Client: What surface does the binder cover? The target is an Fe2OG dioxygenase domain-containing protein from Pentapetalae, possibly just one domain of it.

The target sequence: MFGEAVQAVRMNYYPPCPRPDLVLGLSPHSDGSALTVLQQGKGSADVAGLQILKDGNWVPVHPVPNSLVINIGDTIEVVTNGKYKSVEHRAVTHKEKDRVSIVTFYAPSYEVEIGPVGELVDQKDSPCRYRTYNHGEYSKHYVSSKLQGKKTLDFAKV

The starting binder, a 92-residue minibinder: MSERIIEFDGRRIRLPPVSLHLDTARRDVRLKARNPNVRVTQIDLEIGLLVVEVDGDVVDLADVLEVVAEALAEHGINLRVDPDPEYRRRRQ

Predicted starting complex, target first:
């Protein structure tokens, strides 16, 4: 139960980088939101700058014209007791091309208590993996943390 | 309850206020009128990613969230998107 969603918009610009093998546009992380909606600008339609972690490998998300990428965020992973994962992702740069994206975050309001929904927790078959916590406290923790994969979710783990 | 509109890449992105509700009770799925220009084209919930295609010059994020919610419901999670009733009437 999330209440009225907090909506935030960010525009990202990734300039060309002479050494894209040495410098990430954005370090590996998951989003602290419930859902994140990403739209890449058509001027960079052939730059696969978003990568997701799948089975231990970084996989590019190839831009498709007229498409949006939807990331599952940390709050959905917590309320589903890990049934749906918050995607670990990063941004890479390109040697010669820039990339622009617009990102919209949807998150619970700051006073909401977040935790696994009781019907999804069964101590025999689906043990509780996350605790219940205040979303405002998680948000403060998230903003003050370095981007280090999904380590911010350790705040919510039992 | 105000809508934001952003011009991006020759398209209008409409960002209406919404409420999100998560519950685990299965709901009867009913046929509803949906924007035919908005559809989920990829889903991989083991990694936490979906792709939504939007045709046309308007990207209404309420429509995007509704198709995402339907896709999640088919996978056993009811994420209900409740746009402001006044916003729905203004959209026609």
């Amino acid at each position: 139960m999330f209440g009225e969603a907090v909506q935030a918009v960010r525009m990202n610009y990734y300039p060309p980088c002479p050494r894209p093998d040495l410098v990430l546009g954005l370090s590996p992380h998951s989003d602290g939101s419930a859902l994140t909606v990403l739209q890449q600008g058509k001027g960079s339609a052939d730059v696969a700058g978003l990568q997701i972690l799948k089975d231990g490998n970084w996989v590019p998300v190839h831009p498709v014209p007229n498409s949006l990428v939807i990331n599952i965020g940390d709050t959905i992973e917590v309320v589903t007791n890990g049934k749906y994962k918050s995607v670990e992702h990063r941004a890479v740069t390109h040697k010669e091309k820039d990339r622009v994206s617009i990102v919209t975050f949807y998150a619970p309001s700051y006073e909401v208590e977040i935790g696994p929904v009781g019907e999804l927790v069964d101590q025999k078959d689906s043990p509780c993996r996350y605790r219940t916590y205040n979303h405002g406290e998680y948000s403060k923790h998230y903003v003050s943390s370095k981007l280090q994969g999904k380590k911010t979710l350790d705040f919510a783990k039992v | 309850m105000s809508e934001r509109i952003i011009e991006f890449d020759g398209r209008r992105i409409r960002l209406p206020p919404v409420s999100l509700h998560l519950d685990t009770a299965r709901r009867d799925v009913r046929l509803k009128a949906r924007n035919p220009n908005v559809r989920v084209t990829q889903i991989d919930l083991e990694i936490g990613l979906l792709v939504v295609e939007v045709d046309g010059d308007v990207v209404d994020l309420a429509d995007v969230l509704e198709v995402v919610a339907e896709a999640l419901a088919e996978h056993g999670i009811n994420l209900r998107v409740d746009p402001d009733p006044e916003y729905r009437r203004r959209r026609q």

Consultant: It covers a largely hydrophobic set of strands, with neighboring loops and a helix. The binder's fifth strand pairs with the target's backbone from N66 to I72, while its first helix lies over target L35, L68, I70 and Y106. Every structure and every effect on binding described here is a computed prediction, not a measurement.

Client: The first round is N37D, in a binder loop with no stable hold on the target. What happens?

Consultant: By the model, binding is about as likely as before. The aspartate makes no stable contact either, so the added charge probably has little to act on. N37 stays.

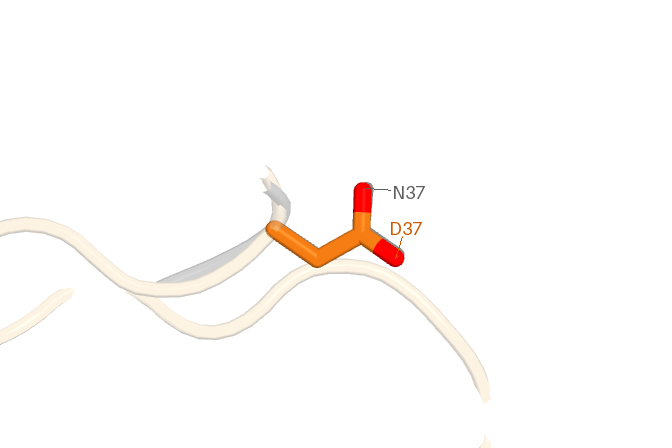
N37D, with no target residue near enough to draw; in the close-ups, old side chains are gray, new ones orange and target residues blue. Only one of the repeated predictions is pictured each time, with dashes for its possible hydrogen bonds; the text counts only contacts that most of the models share.

Client: What about V52W+I77L? Binder V52 pairs its backbone with target L68 and rests against I70, and loop residue I77 touches target T80 and Y84.

Consultant: This variant is far less likely to bind, by the model, and both substitutions are dropped. There is no reliable arrangement from which to read new contacts. Tryptophan may be too bulky for the paired strands, but the leucine could also contribute.

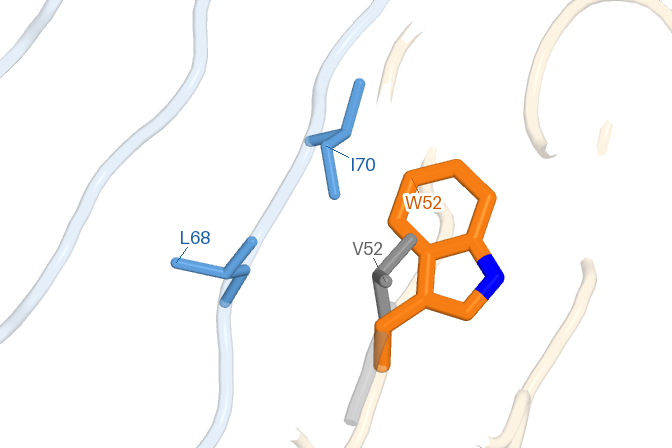
V52W beside target L68 and I70.

Client: And R4Y? That arginine, on the binder's first strand, hydrogen bonds with target Q7, including its backbone.

Consultant: The predicted chance of binding hardly moves, so R4 stays. Tyrosine only grazes Q7, and backbone hydrogen bonds from binder P16 to Q7 and binder L45 to K85 disappear. These links seem individually dispensable.

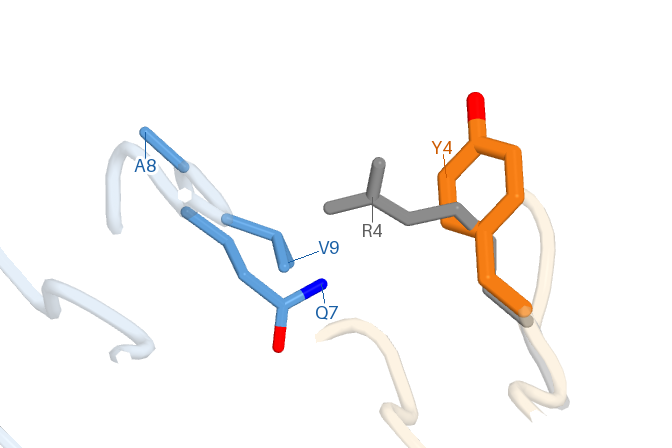
R4Y with target Q7, A8 and V9.

Client: Next is L61M, in the binder's first helix, where leucine lies against target T104 and Y106.

Consultant: The model makes this one more likely to bind, and it becomes the working design. Methionine contacts target V37 instead, while hydrogen bonds from binder R4 and P16 to Q7 are lost. Its flexible, unbranched side chain plausibly fits this hydrophobic part of the sheet better.

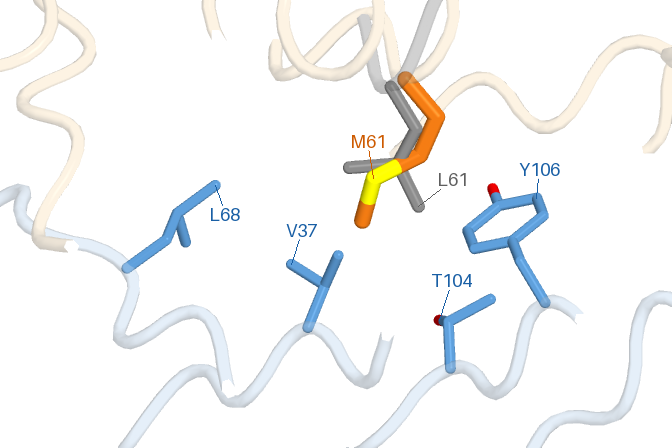
L61M among target V37, L68, T104 and Y106.

Client: How does I43V fare? I43, on the binder's fourth strand, has no lasting target contact.

Consultant: It leaves the modelled odds of binding about level and is not kept. Valine also stays clear of the target, which probably explains the indifference, although binder H75 settles against target Y84.

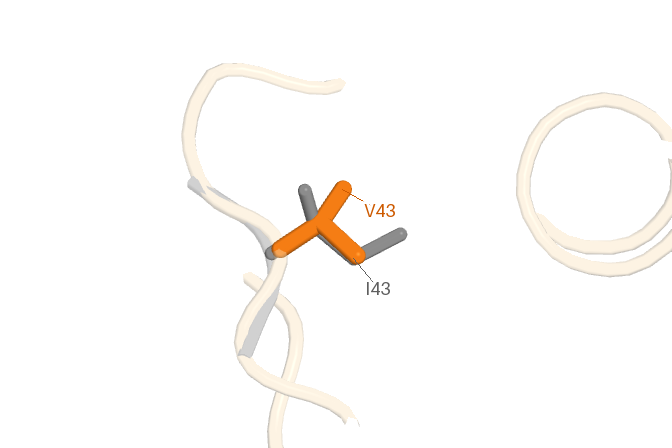
I43V, with no target residue close enough to show.

Client: Take E46R+G76V, both in binder loops. E46 just brushes target K85, and G76 brushes L120.

Consultant: The pair is no more or less likely to bind, by the model, and is set aside. Arginine still only brushes K85. Valine contacts target K83, Y84 and L120 and forms a backbone hydrogen bond to Y84. However, binder H75 loses its own bond to Y84, and binder D44 its salt bridge with K54, so gains and losses may cancel.

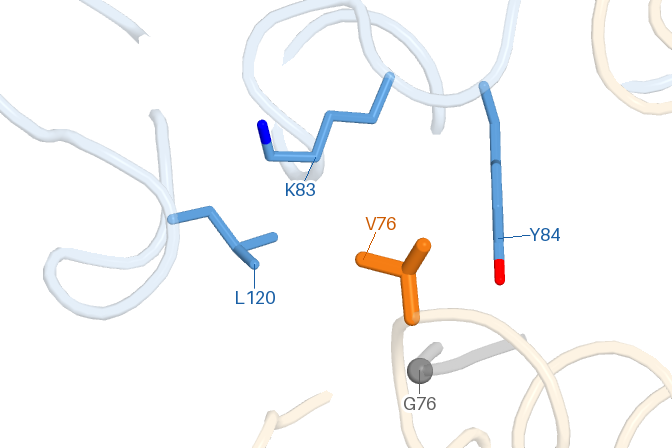
G76V next to target K83, Y84 and L120.

Client: What does L72M do? This leucine in the binder's first helix only skims the target's I72 and I76.

Consultant: Predicted binding is essentially unchanged, and leucine remains. Methionine does rest against target I72, but that extra hydrophobic contact apparently adds little.

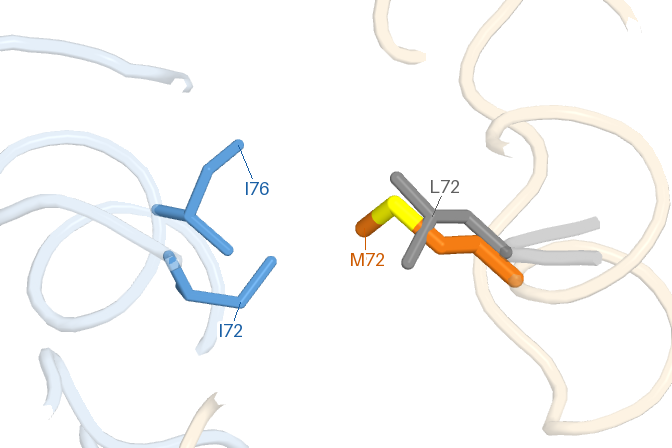
L72M near target I72 and I76.

Client: Then M61I+I77Q. Binder M61 sits on target V37, and I77 on T80 and Y84.

Consultant: By the model, the result is less likely to bind, so the working design keeps M61 and I77. Isoleucine at 61 touches V37 and Y106, but glutamine at 77 has no stable contact. Binder F8, I13 and L45 also lose contact with target M11, I102 and I72, respectively. A polar group may suit the patch by Y84 poorly, or a branched residue may fit badly at 61; this round cannot separate them.

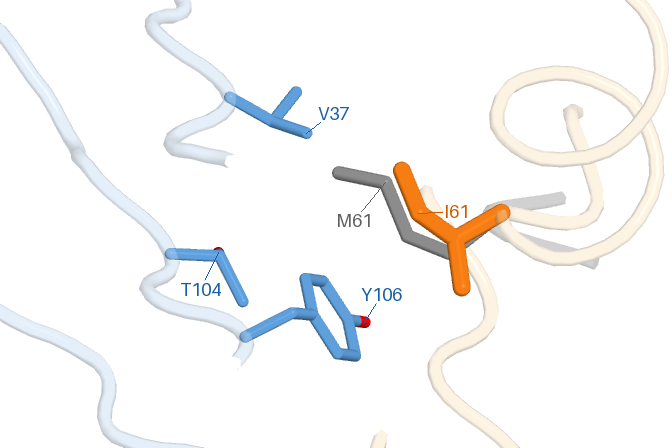
M61I with target V37, T104 and Y106.

Client: Suppose the substitution is L72I, again at the binder leucine that skims target I72 and I76.

Consultant: The likelihood of binding holds steady in the model, and L72 is retained. Isoleucine lies against target Y84 and hydrogen bonds to it through the backbone, while the salt bridge from binder D44 to K54 goes. This position seems to accept several hydrophobic shapes.

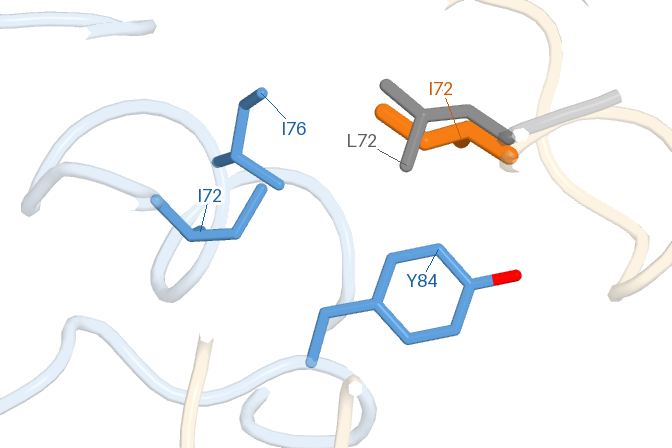
L72I alongside target I72, I76 and Y84.

Client: And L65M, where the binder's first helix meets target Y106?

Consultant: It comes out about as likely to bind, by the model, and is not carried forward. Methionine keeps the Y106 contact, so it probably does the same job as leucine against the aromatic ring.

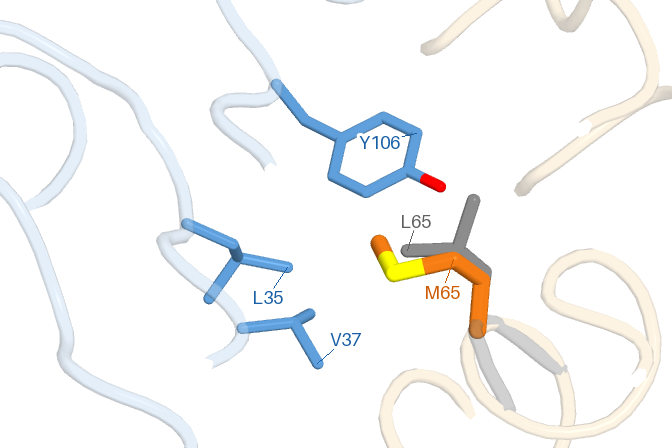
L65M with target L35, V37 and Y106.

Client: Now T24A+V52L. Binder loop residue T24 touches target V117; V52 pairs with L68 and leans on I70.

Consultant: The model sees no real difference in the chance of binding, so neither is adopted. Alanine touches V117 and E119. Leucine preserves the backbone pairing with L68 but loses the I70 contact. Position 52 thus appears to tolerate modest enlargement while the strands stay paired.

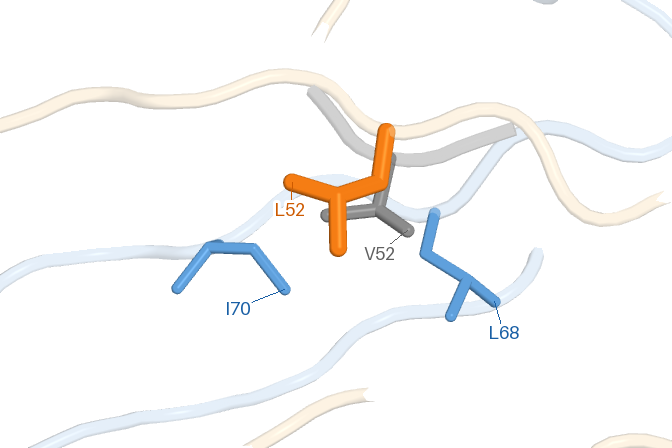
V52L beside target L68 and I70.

Client: What of R11S+H21R? On the binder's second and third strands, R11 lies against target N66, and H21 against M1.

Consultant: Binding is neither more nor less likely in the prediction, and the working design stands. Serine hydrogen bonds to target Q39, arginine only grazes M1 and F2, and binder D57 gains a salt bridge with K42. Such polar links may gain little because they compete with water.

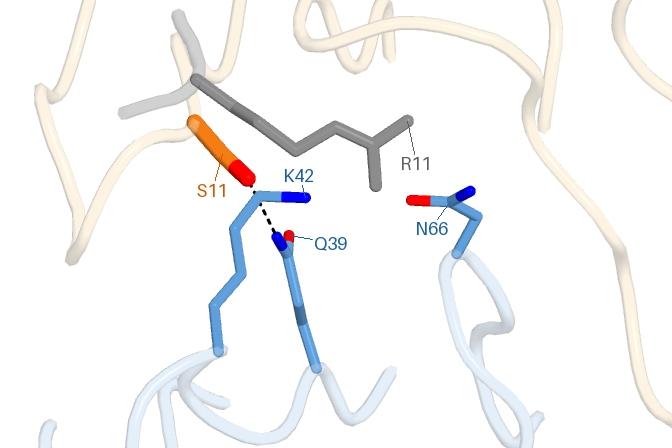
R11S with target Q39, K42 and N66.

Client: Consider D9N+I13Y. Binder loop residue D9 touches target G41 and K42 and hydrogen bonds to the K42 backbone. I13, on the second strand, rests on I102.

Consultant: The computed prospect of binding is much the same, and both are left out. Asparagine adds a hydrogen bond to the target Q40 backbone, and tyrosine leaves I102 to bond with Q39. Binder I6 also loses I102, and F8 loses M11, so new hydrogen bonds may merely offset lost hydrophobic contact.

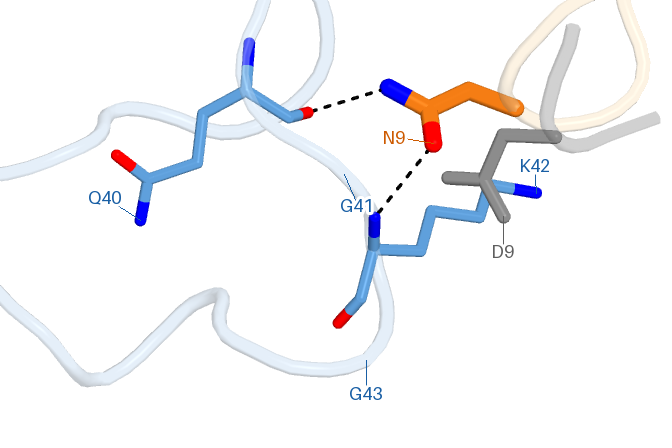
D9N by target Q40, G41, K42 and G43.

Client: How about L20V+T24G? L20, on the binder's third strand, makes backbone hydrogen bonds with target F2 and G3 and touches F2, A5 and Y106. T24 touches V117.

Consultant: Together they make binding more likely, by the model, and both join the working design. Valine keeps only Y106, and glycine scarcely reaches V117. The strand's pairing with the target's N-terminus is lost, while binder L22 moves from F2 to T75, and binder I77 gains I76. Smaller residues may let this segment settle against the target's helix, though neither substitution can be credited alone.

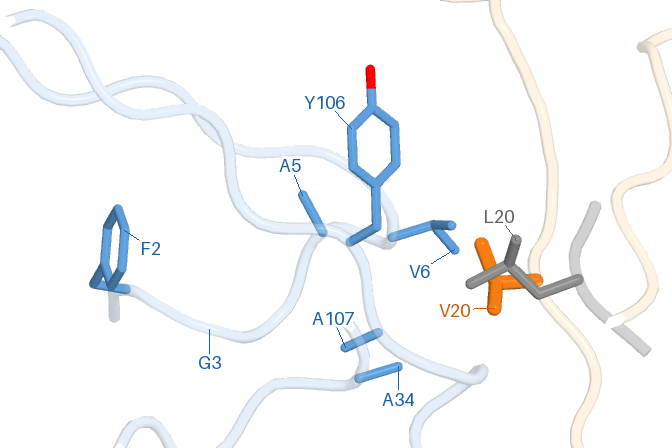
L20V with target F2, G3, A5, V6, A34, Y106 and A107.

Client: Next, L15Q+I47V. L15, on the binder's second strand, contacts target Q7, V9 and T104; loop residue I47 contacts I52 and K54.

Consultant: By the model, this is as likely to bind as the working design, which stays. Glutamine hydrogen bonds to T104. Valine keeps K54, loses I52 and pairs its backbone with target V87. The polar bonds may compensate for the reduced packing.

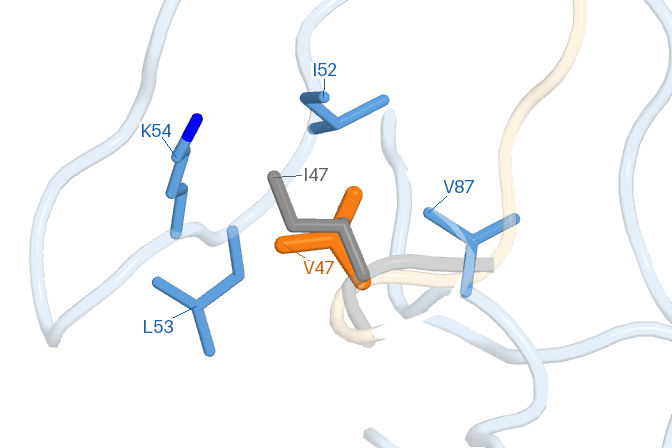
I47V near target I52, L53, K54 and V87.

Client: And D9A, at the binder aspartate that touches target G41 and bonds to the K42 backbone?

Consultant: The predicted odds of binding barely shift, and D9 remains. Alanine only brushes Q39, G41 and K42 and loses the hydrogen bond, suggesting that this side chain carries little of the interface.

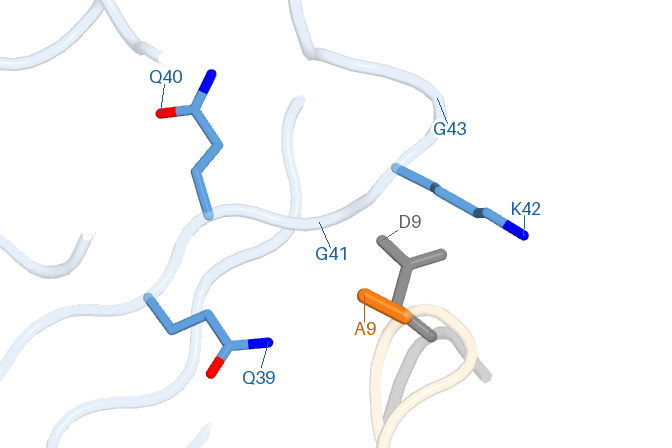
D9A with target Q39, Q40, G41, K42 and G43.

Client: What follows from L15F+I47N? Binder L15 still lies on target Q7, V9 and T104, and I47 on I52 and K54.

Consultant: No appreciable change in the modelled likelihood of binding, so neither is taken up. Phenylalanine keeps all of leucine's partners, and asparagine holds only K54. Binder M61 gains T104 and Y106, while I6 and I13 lose I102. Both substituted positions seem open to varied chemistry.

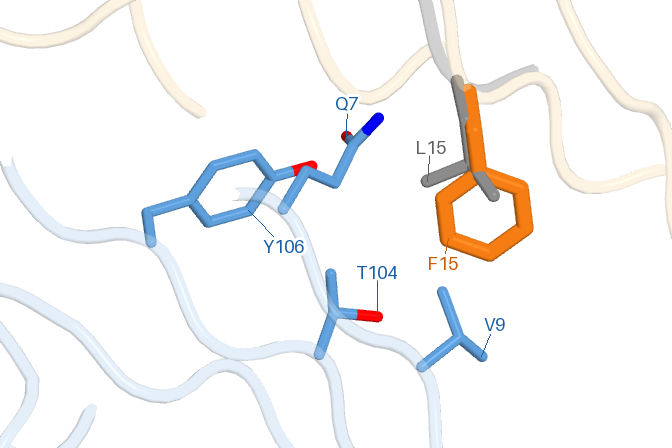
L15F among target Q7, V9, T104 and Y106.

Client: And L49M+E53L, on the binder's fifth strand? L49 contacts target I52 and V69, while E53 hardly reaches N66 and S67.

Consultant: The chance of binding is again about equal, by the model, and the pair is not kept. Methionine adds target V61, and leucine lies against N66 and S67, but binder L45 loses its backbone bond with K85. The contacts don't settle why the extra packing brings no gain.

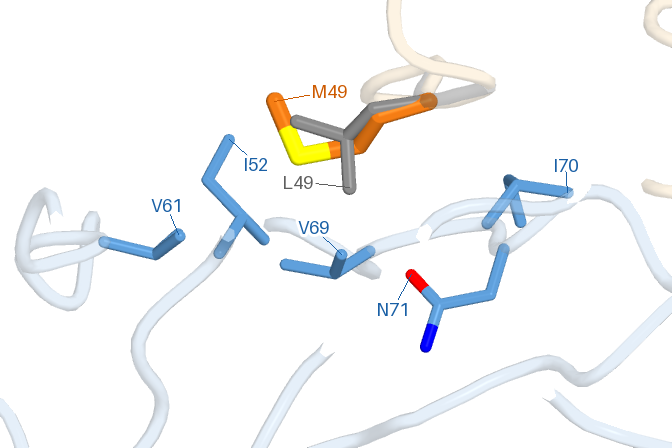
L49M with target I52, V61, V69, I70 and N71.

Client: Which design is best overall?

Consultant: The one carrying L20V+T24G+L61M. By the model it is far more likely to bind than the starting binder, and its interface is predicted with confidence.

Its sequence: MSERIIEFDGRRIRLPPVSVHLDGARRDVRLKARNPNVRVTQIDLEIGLLVVEVDGDVVDMADVLEVVAEALAEHGINLRVDPDPEYRRRRQ

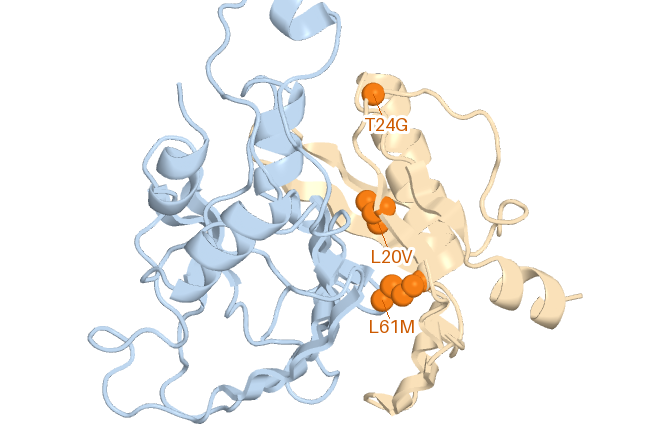
The whole final complex, with the target pale blue, the binder pale orange and side chains that differ from the start as orange spheres.

Client: So what does this target want from a binder?

Consultant: The predictions favor a paired strand flanked by hydrophobic side chains. Binder G48, L50, V52 and V54 hydrogen bond along the backbone to target I72, I70, L68 and N66. Binder F8 nestles among target M11, Q39 and I102, and V64, L65 and V68 cover L68, Y106, L35 and I70. Most of these are never varied, so their importance is inferred from structure.

The clearest preference is methionine over leucine at binder 61, facing target V37. Valine at 20 with glycine at 24 is favored as a pair, with binder L22 against the target's helix. Isoleucine at 77, by target T80 and Y84, is prudent to keep: both setbacks replace it, though always with another substitution. The combinations to avoid are V52W+I77L above all, then M61I+I77Q. Binder positions 4, 9, 15, 47 and 72 look tolerant, and extra contacts around the edges do not by themselves make predicted binding more likely.